Biochemist: The target is the ATP-dependent dethiobiotin synthetase BioD from Gammaproteobacteria: MNGVFVTGSNTEVGKTTVSVEIIKQLRKKRKVVVRKPVETDCELVDGSYFPKDAVKLNEACGSGESLSQVCPYCFELEASPEEASLDAGKSLGLEDLVYACNDGVGERFVFVEGAGGFYSPIADKALNSDLAVQLELPVIIIVKDELGAISQALLAIDAVLSKKLKIAFVVLNEVRENTLSNLEALRSYTDVPVLKFSIKNSELFYLEVEKLI

The starting minibinder is: MTPAERLREFEATIKTYQGWVPMLKRKRAKVIREGKPTAEEDVAELNRYMGVINANIELARRENAAANQ

Predicted complex (target, then binder):
């Protein structure tokens, strides 16, 4: 499969925000499809679940695919997909997520956004890392640029490499403006490409993503 | 799945998406009313959500029409 798998060093690192910007760069040069196979914390609206992250990804990708193709599994509970699916009385297996990521892709580049961090439970007795291994895609790691980011990034890098997966690059996401020097410091501890993203200073990020994809 | 069952599923999907639009409009009205520093960005995001939802309604309608030919 031609594509990438996006994971976080943890939950709430801004994966979808960064993913949207990466997708916009990818689609300049190739036909891209996006998969968010499972989404939790979906707002209940008249008996259905609104998948806000999948909607953002679908918009950014512009492939013409339906939301149900992008995100077939939506749950209300703000929890891991394993817990949220059980709360909804649904059986969700790793094989269901693998199928969702492969179905209808064809020869196009697939951008897969996982749920939570690399070791977060994502299906019945399965972790986000198990999905990444099954897909065999290069991994993009999103890390929130805050105190402790270097440790979190290095732990996530080691975890991905321990599964014999390639790392495309790491993104330090400046969710809140700060004066930290994590980019240069992290680059000194790893040979993996490290990029920095912020809304205020995104032009360099786009240039660097273009070189790496 | 029979043609009648497929038609009912497309119609249910369209109805679901149509129900999301008023919810998004209410959120937009609240953002405008509250006027926080992020309001312009939040309104733009909600408009993009509605654009995606409307596009999905049209996609379901086209697929439904094609399936009945």
């Amino acid at each position: 499969m031609n594509g990438v798998f996006v994971t976080g060093s943890n939950t709430e690192v801004g994966k979808t925000t960064v993913s949207v910007e990466i997708i916009k760069q990818l689609r300049k040069k190739r036909k891209v499809v996006v998969r968010k196979p499972v989404e939790t914390d979906c707002e209940l609206v008249d008996g259905s679940y609104f998948p806000k992250d999948a909607v953002k990804l679908n918009e950014a990708c512009g492939s013409g695919e339906s939301l149900s193709q992008v995100c077939p599994y939506c749950f209300e509970l703000e929890a891991s997909p394993e817990e949220a699916s059980l709360d909804a009385g649904k059986s969700l297996g790793l094989e269901d997520l693998v199928y969702a990521c492969n179905d209808g892709v064809g020869e196009r580049f697939v951008f897969v956004e996982g749920a939570g961090g690399f070791y977060s439970p994502i299906a019945d007795k399965a972790l986000n890392s198990d999905l990444a291994v099954q897909l065999e895609l290069p991994v993009i790691i999103i890390v929130k640029d805050e105190l402790g980011a270097i440790s979190q990034a290095l732990l996530a890098i080691d975890a991905v490499l321990s599964k014999k997966l390639k790392i495309a690059f790491v993104v330090l996401n400046e969710v809140r403006e700060n004066t930290l020097s994590n980019l240069e410091a992290l680059r000194s501890y790893t040979d993996v490409p490290v990029l920095k993203f912020s809304i205020k200073n995104s032009e360099l990020f786009y240039l660097e993503v273009e070189k790496l994809i | 799945m029979t043609p009648a069952e497929r038609l009912r599923e497309f119609e249910a999907t369209i109805k679901t998406y149509q129900g999301w639009v008023p919810m998004l409009k209410r959120k937009r009205a609240k953002v405008i009313r509250e006027g926080k520093p992020t309001a312009e960005e939040d309104v733009a995001e909600l408009n993009r959500y509605m654009g995606v939802i409307n596009a999905n309604i049209e996609l379901a309608r086209r697929e439904n029409a094609a399936a009945n030919q």

Where do they meet?

Structural biologist: On the target's stretch from Glu43 to Leu67. The binder's first helix lays Trp20, Met23 and Leu24 against target Phe50 and the strands around it. Its second brings Tyr49, Val52 and Asn56 to the target helix bearing Val55, Lys56, Asn58 and Glu59. Every structure and binding effect here is computed, not measured.

Biochemist: Are M23I and N56P predicted to improve on the start, our reference?

Structural biologist: No, they are a large step backward, with no reliable pose. Binder Met23 lay against target Glu43, Val45 and Phe50, and Asn56 hydrogen-bonded to target Asn58 and the Leu67 backbone. Proline cannot donate those bonds and may kink the helix, though the shorter, branched isoleucine could share the blame.

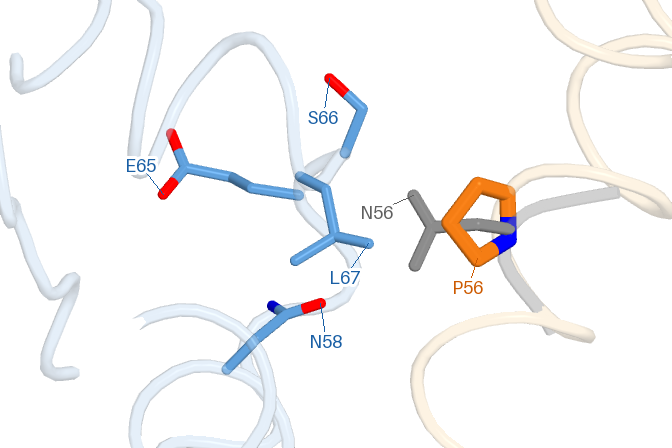
N56P overlaid on the reference pose near target Asn58 and Leu67, with the old side chain gray, the new one orange and target residues blue. These views use one predicted model apiece and draw its polar contacts as dashes; a bond that most other predictions lack is treated as absent in the text.

Biochemist: Is predicted binding worse or better with I53L and N56D?

Structural biologist: Much worse, and the placement becomes uncertain. Binder Ile53 rested on target Phe50, and leucine alters that fit. Aspartate keeps asparagine's shape but replaces its donor with a negative charge, plausibly a poor partner for a backbone carbonyl.

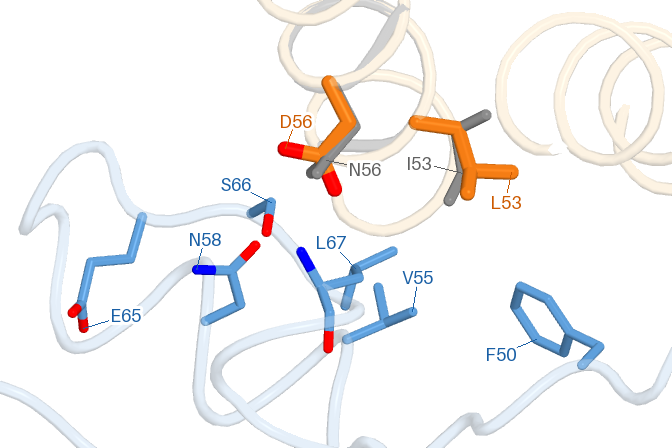
N56D and I53L overlaid on the reference pose, with target Phe50, Asn58 and Leu67.

Biochemist: What would you anticipate for binding from Y17F and E45D?

Structural biologist: A steep predicted decline, without a dependable pose. Binder Glu45 formed a salt bridge with target Lys56, which the shorter aspartate may not reach. Binder Tyr17 only grazed target Leu67 and Ser68, so the contacts say little about losing its hydroxyl.

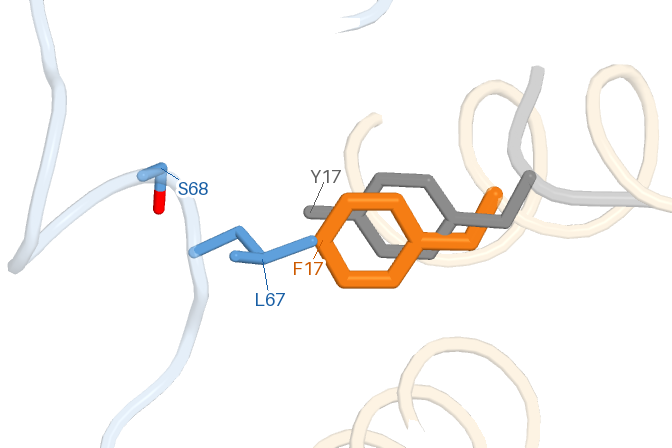
Y17F beside target Leu67 and Ser68.

Biochemist: Before I order T16H, Y17F and I53A, are they expected to hurt binding?

Structural biologist: Yes, badly, and no convincing complex emerges. Binder Thr16 just brushed target Ser48, and Tyr17 was similarly peripheral. Alanine at binder position 53 removes most of a side chain that covered target Phe50, but its effect isn't isolated.

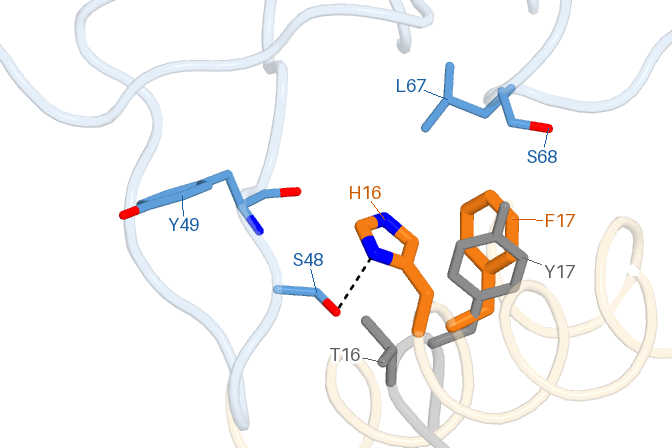
T16H and Y17F near target Ser48, Tyr49, Leu67 and Ser68.

Biochemist: How is modelled binding affected by T16I and Y17F?

Structural biologist: Very negatively; again the pose is unreliable. Both changes remove a hydroxyl at the interface's rim, where such faint contacts don't explain the loss. Y17F recurs in these designs, which makes it suspect, but it never appears alone.

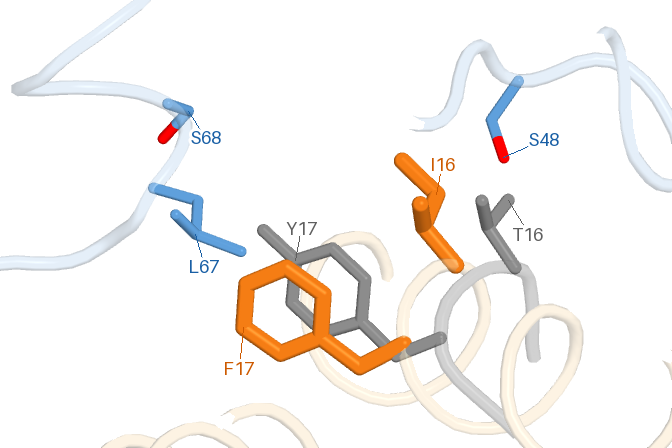
Y17F and T16I beside target Ser48, Leu67 and Ser68.

Biochemist: Are Y49F and N56Q predicted to beat the reference?

Structural biologist: Yes, by a wide margin. Binder Phe49 keeps the tyrosine's contacts with target Phe50, Val55 and Lys56 and adds Lys52. Binder Gln56 gives up target Asn58 but hydrogen-bonds to the backbones of both Glu65 and Leu67, while touching Ser66. Binder Arg48 also gains a salt bridge with target Glu59, though Val52 leaves target Asn58.

I infer that a plain ring suits the largely nonpolar patch and a longer amide reaches the loop better, but the credit can't be divided. Both changes go into the new reference.

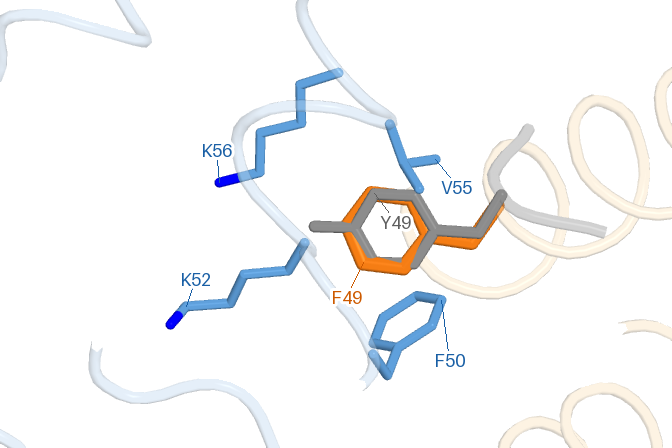
Y49F among target Phe50, Lys52, Val55 and Lys56.

Biochemist: Should binding be worse or better with V52R and Q56M?

Structural biologist: Far worse in the prediction, with no trustworthy pose. Binder Val52 sat against target Val55 and Glu59, where arginine brings bulk and charge. Methionine has roughly glutamine's reach but cannot replace its hydrogen bonds to the target loop.

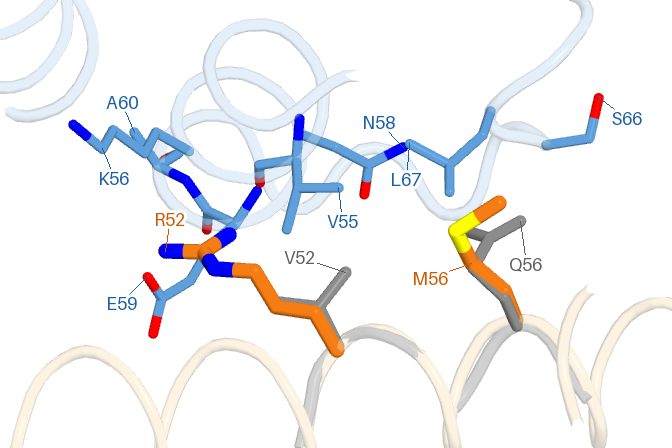
Q56M and V52R overlaid on the reference pose, with target Val55, Glu59, Ser66 and Leu67.

Biochemist: What outcome would you expect from R48M and V52I?

Structural biologist: A decline in predicted binding. Binder Met48 touches target Lys56 but loses the salt bridge to Glu59, and binder Ile52 keeps target Glu59 but loses Val55. Binder Gln56 trades target Glu65 and Ser66 for a hydrogen bond to Glu59, and Ile53 leaves target Phe50. A new contact between binder Trp20 and target Leu67 apparently doesn't compensate.

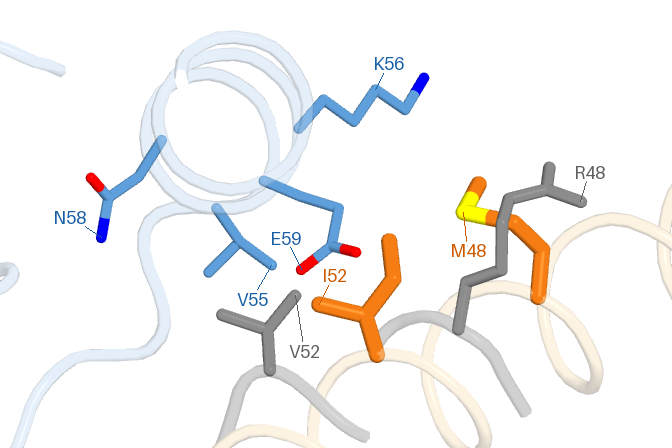
V52I and R48M facing target Val55, Lys56, Asn58 and Glu59.

Biochemist: Would W20Y, F49E and V52R hurt modelled binding?

Structural biologist: Yes, it suffers, and the binder shifts. Binder Trp20 spanned target Val45, Tyr49, Phe50 and Pro51 and hydrogen-bonded to Ser48; the smaller tyrosine keeps only Phe50. Binder Glu49 makes no lasting contact, and Met23 and Leu24 come off target Phe50.

Binder Arg52 does form a salt bridge with target Glu59, and binder Glu9 and Phe10 reach target Ser66. These gains seem a poor exchange for the nonpolar packing.

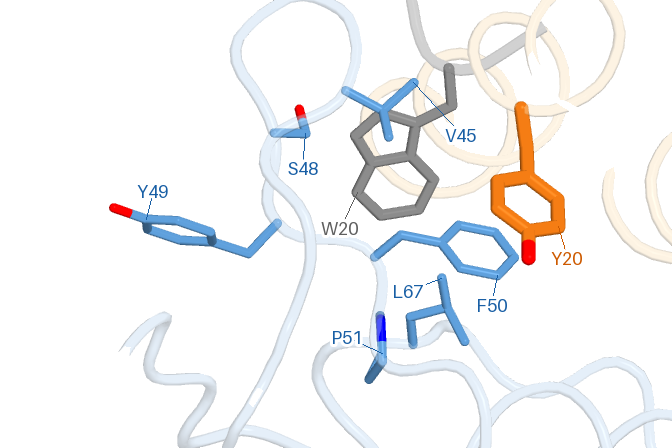
W20Y near target Val45, Ser48, Tyr49, Phe50 and Pro51.

Biochemist: How do Y17H, L24W and Q56V affect predicted binding?

Structural biologist: Very negatively, leaving no credible pose. In this reference binder Tyr17 rests on target Leu67, and Leu24 on target Phe50. Histidine is smaller and more polar, tryptophan may crowd Phe50, and valine cannot make glutamine's hydrogen bonds. Any could contribute.

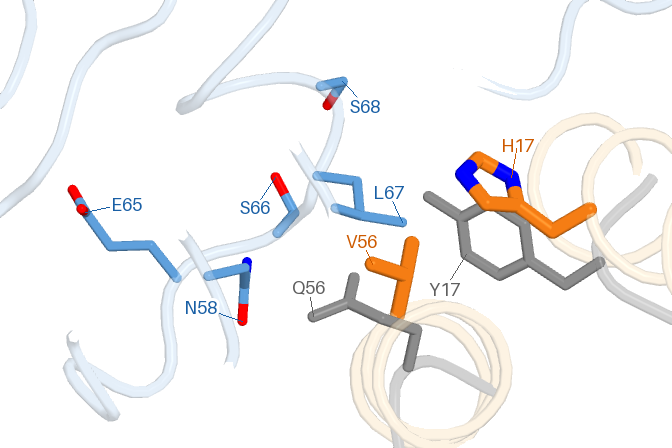
Q56V and Y17H overlaid on the reference pose, beside target Glu65, Ser66, Leu67 and Ser68.

Biochemist: Is the design with Y17Q, E45H and Q56N a predicted improvement?

Structural biologist: No, a big step back, with its placement in doubt. The binder loses the ring on target Leu67 and the acid paired with target Lys56, and its amide at 56 shortens. The start held a pose with Asn56, so that change alone probably doesn't explain the uncertainty.

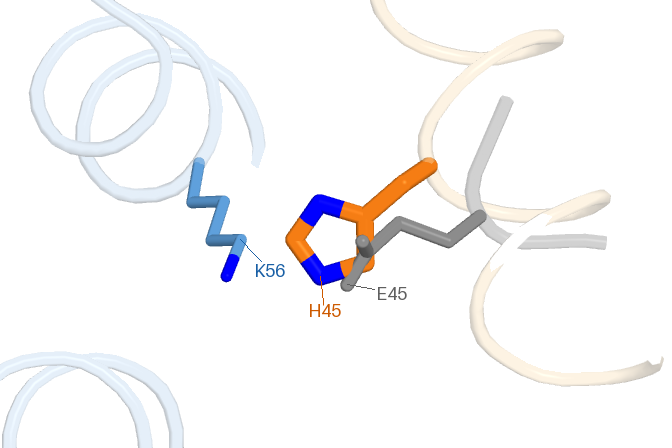
E45H overlaid on the reference pose next to target Lys56.

Biochemist: Is computed binding worse or better with I14M, K25E and Q56N?

Structural biologist: Much worse. Binder positions 14 and 25 make no steady target contact before or after. Binder Asn56 returns to target Asn58 and Leu67, giving up Glu65 and Ser66. Binder Arg48 loses target Glu59 and Tyr17 loses target Leu67, while Thr16 gains target Ser48. This points to glutamine's extra reach mattering, although the other changes could act indirectly.

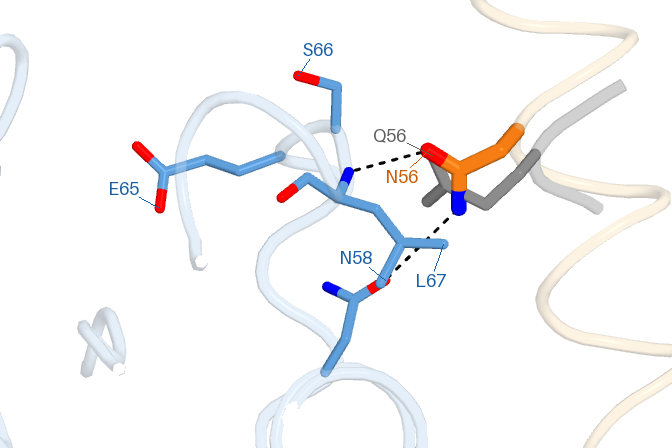
Q56N near target Asn58, Glu65, Ser66 and Leu67.

Biochemist: What would you anticipate from Y17W, K27R and L59H?

Structural biologist: A sharp fall in predicted binding, with no settled pose. Binder Tyr17 lay on target Leu67, Lys27 paired with target Glu43, and Leu59 touched target Ser66. Arginine keeps the charge, so the larger tryptophan or the more polar histidine may matter more, but nothing separates them.

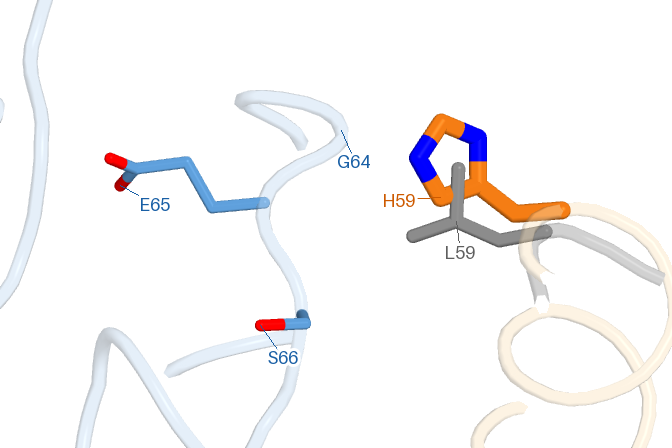
L59H overlaid on the reference pose beside target Gly64, Glu65 and Ser66.

Biochemist: Before I order Y17W, M23A and E45N, is binding predicted to suffer?

Structural biologist: Yes, heavily, and the pose is again unreliable. Alanine removes most of binder Met23's cover over target Glu43, Val45 and Phe50. Asparagine removes the charge facing target Lys56, and tryptophan adds bulk near target Leu67. Each is a plausible cost.

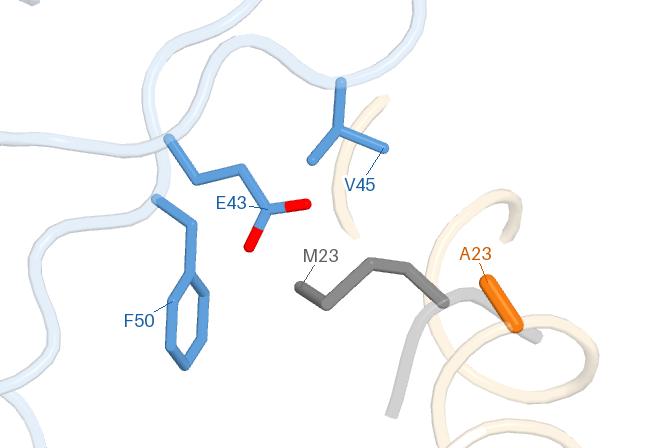
M23A overlaid on the reference pose, facing target Glu43, Val45 and Phe50.

Biochemist: How is predicted binding affected by L7Q, E40P and N54Y?

Structural biologist: Positively, and all three are carried forward. None of these binder positions contacts the target steadily, before or after. Binder Thr16 gains target Ser48, while Tyr17 leaves target Leu67 and Ile53 leaves target Phe50. The contacts don't explain the gain; a subtle effect on the binder's fold is possible.

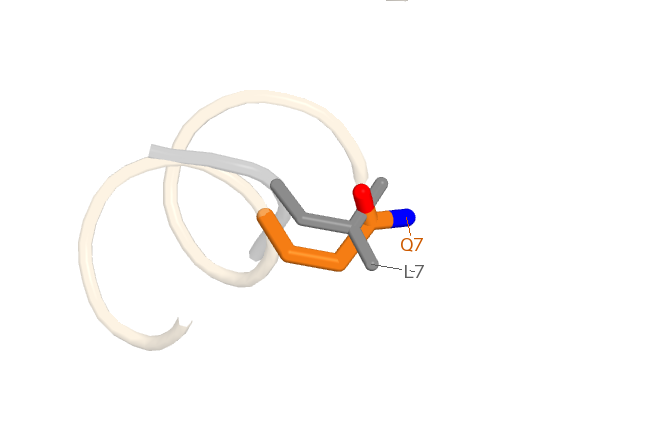
L7Q, with no target residue close enough to be drawn.

Biochemist: Which design is best overall?

Structural biologist: That one, combining L7Q, E40P, Y49F, N54Y and N56Q. It is predicted to bind far better than the start, with a confidently modelled interface. Its sequence is: MTPAERQREFEATIKTYQGWVPMLKRKRAKVIREGKPTAPEDVAELNRFMGVIYAQIELARRENAAANQ

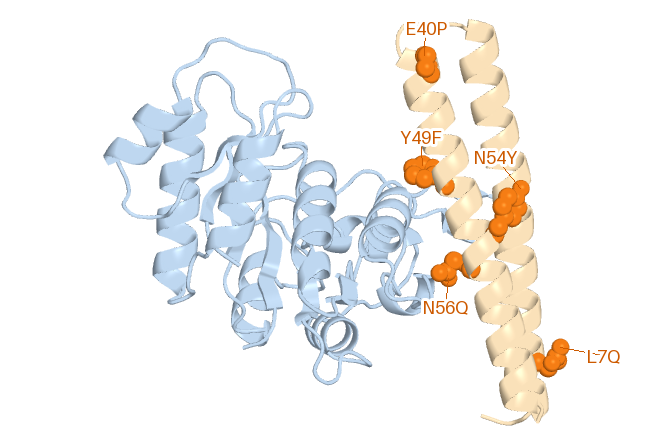
The final complex, with the target pale blue, the binder pale orange and side chains that differ from the start as orange spheres.

Biochemist: So what does this target want from a binder?

Structural biologist: The predictions favor nonpolar cover around target Phe50 and Val55, supplied by binder Trp20, Met23, Leu24, Phe49 and the compact Val52. At binder position 56 they favor glutamine, an amide long enough to bond to the target backbone at Glu65 and Leu67, with binder Leu59 alongside. Around the edge they favor complementary charges: binder Lys27, Glu45 and Arg48 opposite target Glu43, Lys56 and Glu59.

They argue against shrinking or charging the nonpolar core, breaking those salt bridges, or shortening or removing the amide at 56. Binder Tyr17 is also best kept, since every design replacing it fares far worse, even though its contacts are marginal. Because changes always come in groups, each single-position preference remains an inference.